Mutating a minibinder against a polymerase nucleotidyl transferase domain

The target is a bacterial polymerase nucleotidyl transferase domain-containing protein.

Target sequence: MSIMSDMFKKAVLQKLQEHREALRQVYGVQSLILFGSVARSTANPTSNVDLFVTFAEPATFDQYMNLKFHLEDLLQCSVDLVTKGAVRPHIMPKIEREGVHAA

Starting binder, 77 residues: MDRYRYFTPDEARAIAEALREELDLERYPIIEIQAALADLFREPRRGPAQVSADEIRAFVRERFARRDAVLDDLERR

Folding the sequences together gives this model.
């Protein structure tokens, strides 16, 4: 685990937490969980940022894409925005356990 | 339409439905497959006329292979 990867993880989390209220009010986000290589501090700045999202109401495609593009602009990285339907139920506890709640 | 420039929402959905079935991606929500298409056609150098069906298949296949690898790694932990 490199110092650079840990700094990247912290920068991602700081940005997400700073914008937490806008994510909730403008984009309908109920929760965001950072997981994958960034959460494990094994990523580099060109890595995809893996975020598990839940929405306050079921998302339309436009709502999903608006959030994804906003996050990519905010973080200056590609974002893989994962919804509950993409995750088998037995993996959910692992996301909760290994992930970092960002919003 | 501005976000993905080259397909209407209905066209993007129809293409995503076909890819979902063809590439065996039914485990993923249709909106995530639509998002992969949007990413492919957001690139400044390319439009639909310059991207073959094989390139579309390869891009989407690779995107979800990456996703599978991430989820499989998490499952093993």

Nothing here is measured in a lab: every structure and outcome is a computed prediction.

1. This design combines P29A, R42G, L71F and L74F. Binder P29 rests against target G85 and A86, R42 meets target F69 and E72, L71 touches target F35, and L74 sits among target I91, K94, I95 and E98. Is it predicted to bind at least as well as the starting design? No, it falls far short, with no reliable placement on the target. The phenylalanines may crowd sites suited to leucine, but no mutation is tested alone.

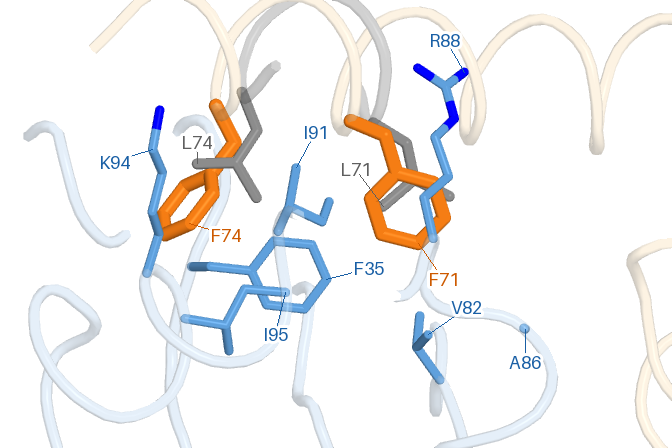
L74F and L71F near target F35, I91, K94 and I95, with old side chains gray, new ones orange and target residues blue. Only one of the repeated predictions is pictured each time, with dashes for its possible hydrogen bonds; the discussion ignores those that don't recur across predictions.

2. Next come M1S, P29D, A35G and R42A. Binder M1 has no lasting contact, A35 nestles against target Y64, M65 and K68, and P29 and R42 sit as before. Is predicted binding tighter, looser or the same? Much looser, and the binding position becomes uncertain. Glycine removes a methyl group from the interface and tends to loosen helices, one possible cause among several.

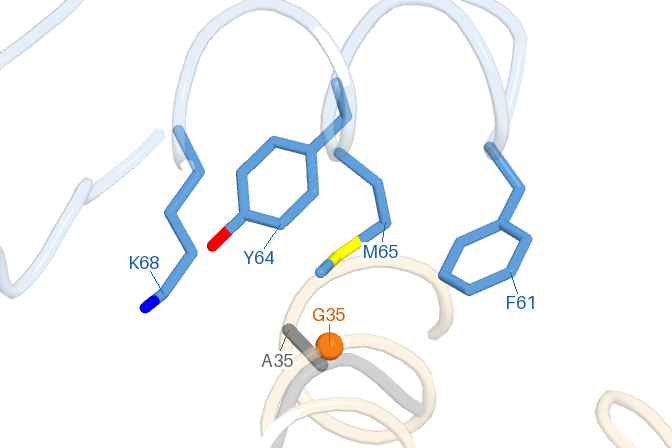
A35G beside target F61, Y64, M65 and K68.

3. This design makes R42A, R66E, R67L and L71Y. Binder R66 forms salt bridges with target D50 and D80, and R67 also pairs with D80. R42 and L71 touch target F69 and F35, respectively. What is the expected outcome relative to the best design so far? Binding is likely to be severely impaired, and no dependable complex emerges. Removing two positive charges and adding a negative one beside the target's aspartates plausibly contributes.

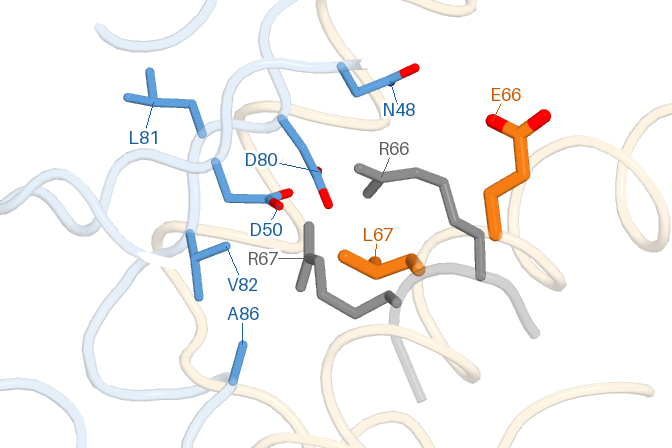
R67L and R66E, overlaid on the earlier pose, near target N48, D50, D80 and V82.

4. Consider R27Y, P29W, R42I and E75K. Binder R27 lies near the similarly charged target R88, while E75 hydrogen-bonds to target H90. P29 meets target G85 and A86, and R42 pairs with target E72. Do these mutations disrupt the predicted association? Yes, badly, leaving no trustworthy arrangement. Lysine may be unwelcome near target R88 and K94, or tryptophan too large for position 29.

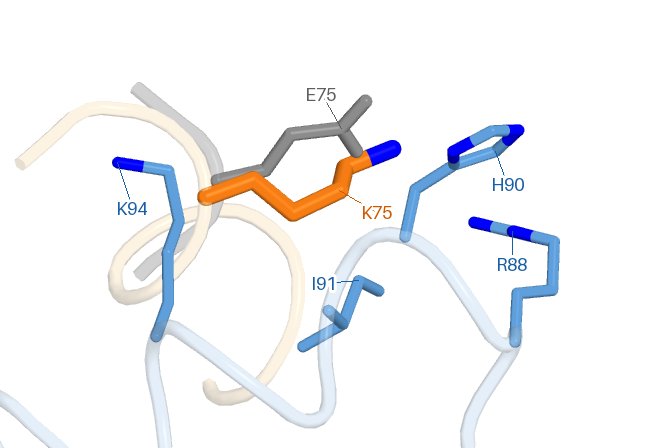
E75K near target R88, H90, I91 and K94.

5. This design carries I31V, R42P, R66N and L74R. Binder I31 lies against target F61 and Y64, R42 and R66 make their salt bridges, and L74 touches target I91 and I95. Is it expected to equal or beat the best design so far? No, it falls short, and its placement is unresolved. Proline may distort the second helix, and arginine brings charge to a partly nonpolar site, though their effects cannot be separated.

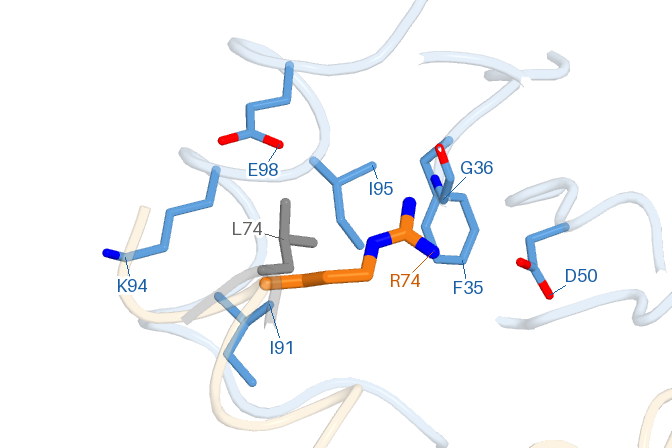
L74R, overlaid on the earlier pose, near target F35, I91, K94, I95 and E98.

6. Binder D39 forms a salt bridge with target K68 but also lies near the negative target E72. What is the verdict on D39W: tighter, looser or the same? Predicted binding is looser. The tryptophan leans on K68 and E72, and binder R3, Y4 and Y6 gain contacts while Y28, E32 and R67 each lose one. The salt bridge is probably worth more than the added bulk.

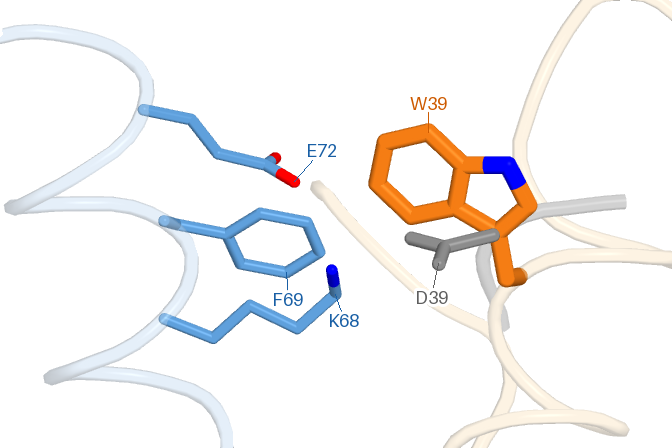
D39W beside target K68, F69 and E72.

7. Binder R77, the terminal residue, touches target E98 and R40, whose positive charge it shares. How is R77L expected to compare with the best design so far? It is likely comparable, and is not kept. Leucine still touches E98, and binder Y4 and L74 gain contacts, but binder D73 loses its salt bridge to R40 and L74 leaves target K94. Any relief from repulsion may be offset by these losses.

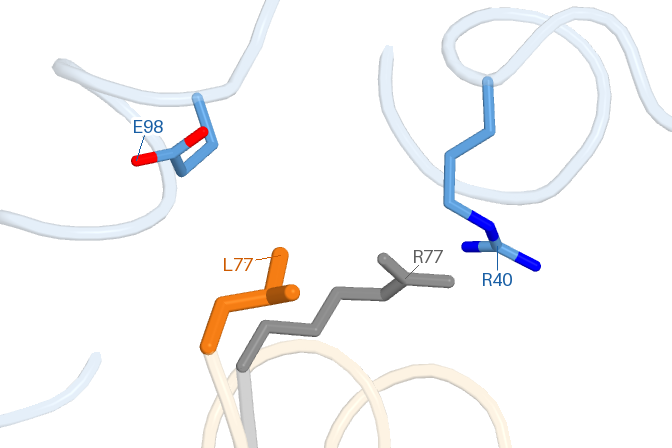
R77L beside target R40 and E98.

8. Binder Y28, in a loop, rests against target A86. Does Y28Q disrupt the predicted association? No, it promotes it, and this becomes the best design so far. Glutamine only grazes A86. Binder R67 gains a hydrogen bond to the backbone of target L81 and loses its packing against target D80, while binder E32 loses its bond to the backbone of target T83. The smaller side chain may let the binder settle differently, though the contacts offer no clear explanation.

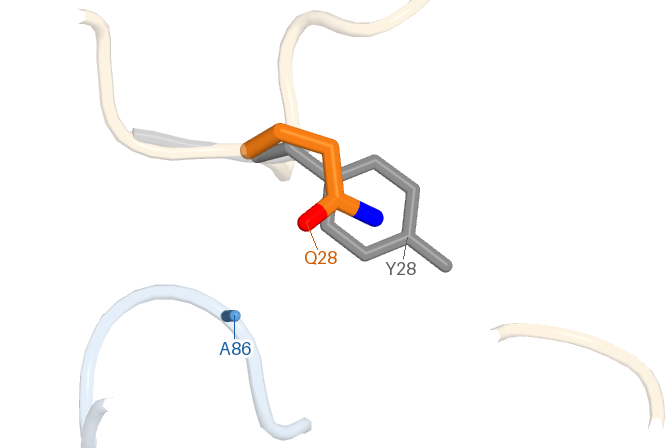
Y28Q beside target A86.

9. With Q28 carried forward, binder R5 forms a salt bridge with target D62. Is R5P predicted to do at least as well as the best design so far? Yes, it roughly matches it, but is not adopted. Proline makes no lasting contact with the target, which suggests that this loop's salt bridge contributes little.

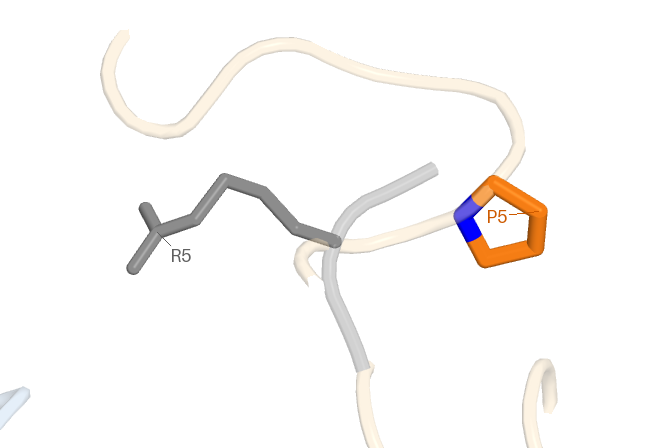
R5P, with the old binder overlaid on the new pose and no target residue close enough to draw.

10. Binder E32, in the second helix, lies against target Y64 and T83 and hydrogen-bonds to T83. Does E32K make predicted binding tighter, looser or the same? Far looser: this single mutation leaves the binder without a reliable placement. Glutamate can accept a hydrogen bond from threonine, whereas lysine is longer, oppositely charged and only a donor. The site probably needs an acceptor with the right reach.

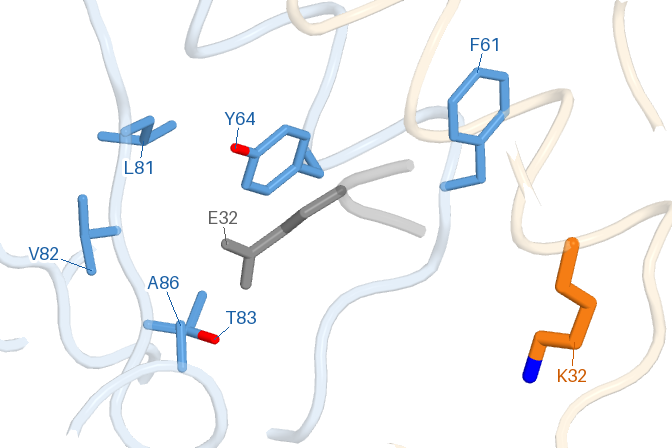
E32K, overlaid on the earlier pose, near target F61, Y64, V82 and T83.

11. This design joins E32N, A38N, R66A and E75Q. Binder E32 bonds to target T83, A38 brushes target F61 and M65, R66 pairs with target D50, and E75 bonds to target H90. What should be expected relative to the best design so far? Binding is likely much impaired, with no credible complex. Asparagine may be too short to replace E32, but losing the charges at 66 and 75 could matter as much.

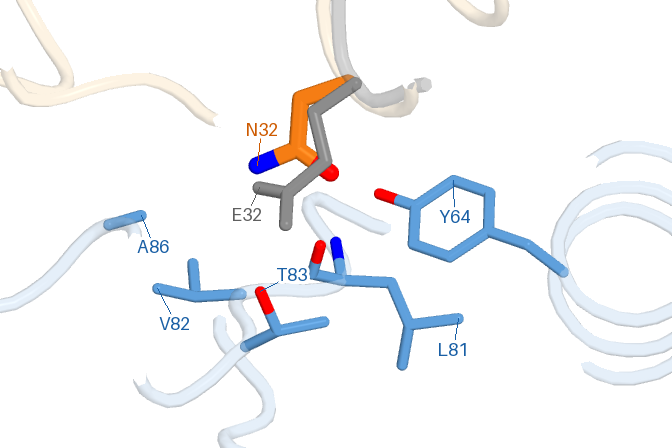
E32N, overlaid on the earlier pose, near target Y64, L81, V82 and T83.

12. Binder V70, in the third helix, sits against target F35 and D50. Is V70A predicted to disrupt association? Yes, it weakens it. Alanine hardly reaches either residue, and contacts regained by binder E32 and A35 do not compensate. Valine's two methyl groups probably fill space beside the target's aromatic ring that alanine leaves empty.

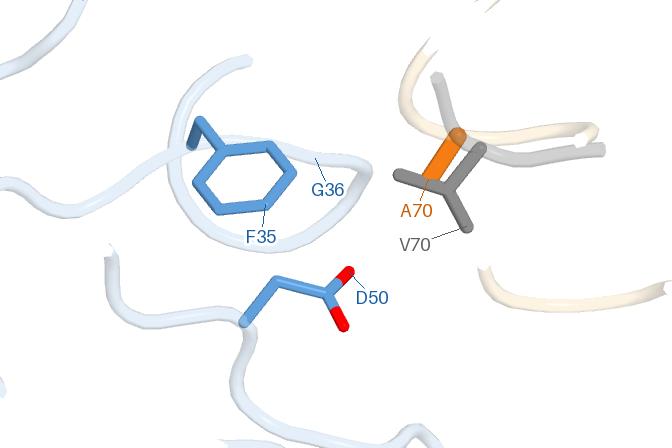
V70A beside target F35, G36 and D50.

13. Take Y4L, Q28L, P29Q and E75Q together. Binder Y4 touches target F61, M65 and F69 and hydrogen-bonds to target D62. Q28 and P29 lie by target A86, and E75 meets target H90, I91 and K94. Does this design meet the standard of the best design so far? No, it is predicted to fall far below it, and its position is uncertain. Losing tyrosine's ring and hydroxyl may contribute, as may losing proline's rigidity.

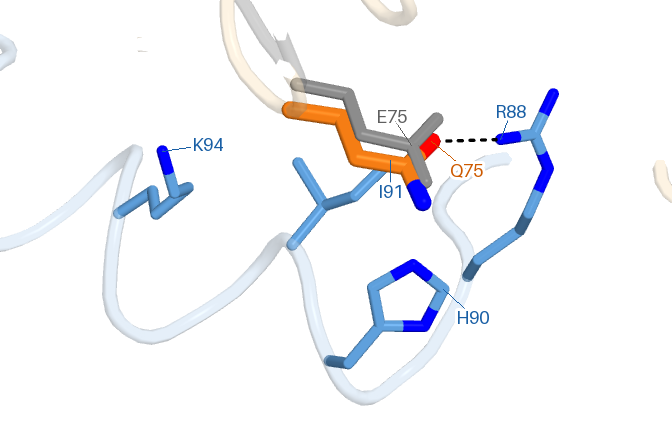
E75Q near target R88, H90, I91 and K94.

14. This design has I31L, R42Q, L71A and R77V. Binder I31 contacts target F61 and Y64, R42 meets target F69 and E72, L71 touches target F35, and R77 lies by target R40. Will modelled binding be tighter, looser or unchanged? Much looser, with no dependable docking. Since position 77 tolerates leucine, suspicion falls more on the other three mutations, which alter aromatic contacts and remove a salt bridge.

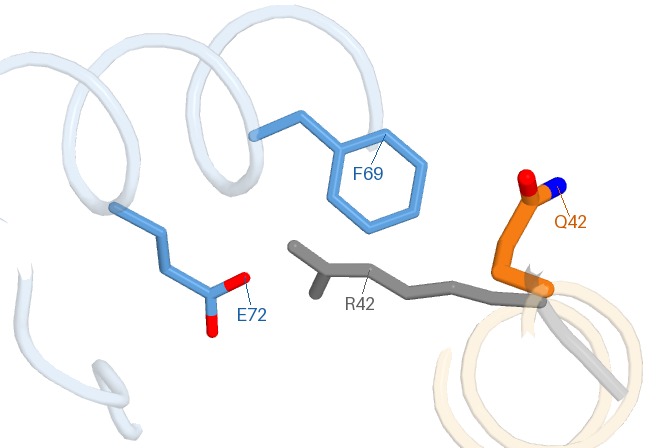
R42Q, overlaid on the earlier pose, beside target F69 and E72.

15. Now consider D10E, E26R, P44K and S52P. Binder D10 is in the first helix, P44 is in the second, and E26 and S52 are in loops. None has a lasting target contact. What is the expected outcome against the best design so far? Binding is likely greatly improved, and all four mutations are carried forward. The new residues also stay clear of the target, but binder R3 hydrogen-bonds to target N66 and binder P9 meets target F61. An effect on the binder's fold or overall charge is possible, but the contacts do not establish a cause, and no single mutation can be credited.

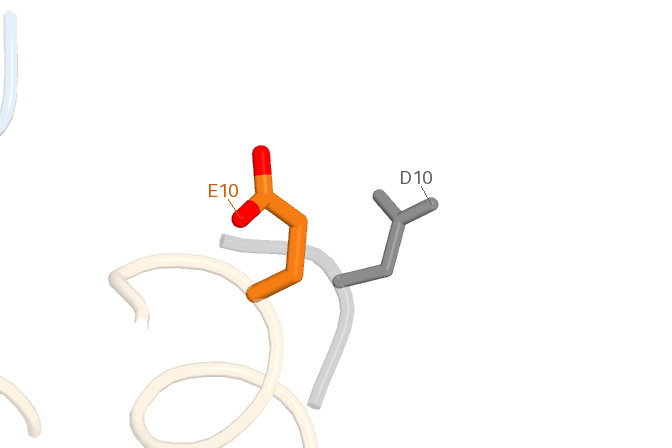
D10E, with no target residue close enough to draw.

16. Binder R13, in the first helix, makes no persistent contact with the target. Does R13E disrupt the predicted association? No, it is essentially unaffected, and the mutation is not kept. Glutamate also stays off the target, so the charge reversal is probably too remote to matter.

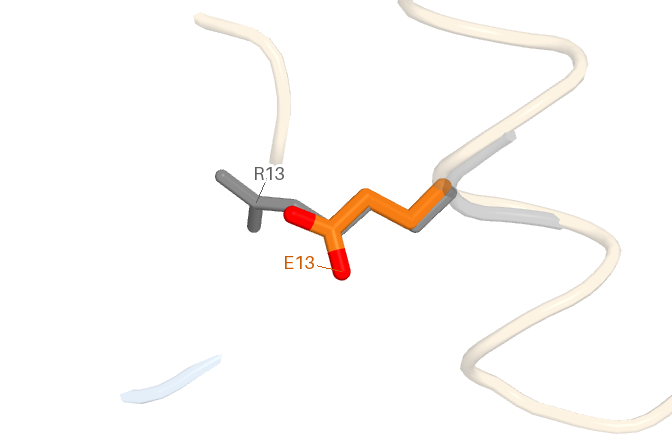
R13E, with no target residue close enough to draw.

17. Binder D24 lies in a loop with no lasting target contact. Is D24G expected to bind at least as well as the best design so far? Yes, it about matches it, without replacing it. Glycine makes no contact either, and the loop seems to tolerate the added flexibility.

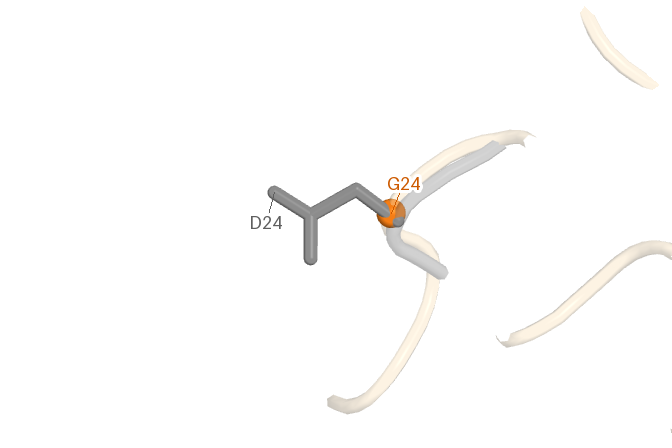
D24G, with no target residue close enough to draw.

The best design overall is design 15, which carries D10E, E26R, Y28Q, P44K and S52P. It is predicted to bind far better than the starting binder, with a confidently modelled interface.

Final sequence: MDRYRYFTPEEARAIAEALREELDLRRQPIIEIQAALADLFREKRRGPAQVPADEIRAFVRERFARRDAVLDDLERR

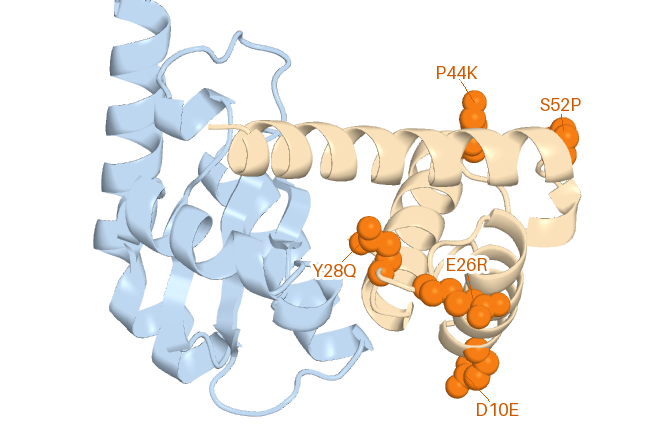
The final complex, with the target pale blue, the binder pale orange and side chains that differ from the start as orange spheres.

The predictions favor a binder whose second and third helices carry most of the interface. Single mutations give the clearest guidance: glutamate at binder position 32 for target T83, aspartate at 39 for target K68, and valine at 70 against target F35. Glutamine is preferred to tyrosine at 28.

Other preferences are less certain, because they rest on modelled contacts and combined mutations. Binder Y4, I31 and A35 cover the aromatic patch at target F61 and Y64, P29 fits against target G85 and A86, and R42 lies against target F69. Leucines at 71 and 74 suit target F35, I91 and I95. Arginines at 66 and 67 complement target D50 and D80, while E75 meets target R88 and H90.

The predictions argue against lysine at 32, tryptophan at 39, alanine at 70, and changing several contact residues at once. Binder positions 5, 13, 24 and 77 tolerate the substitutions tried, and the largest predicted gain comes from changing residues outside the interface while leaving the contact residues intact.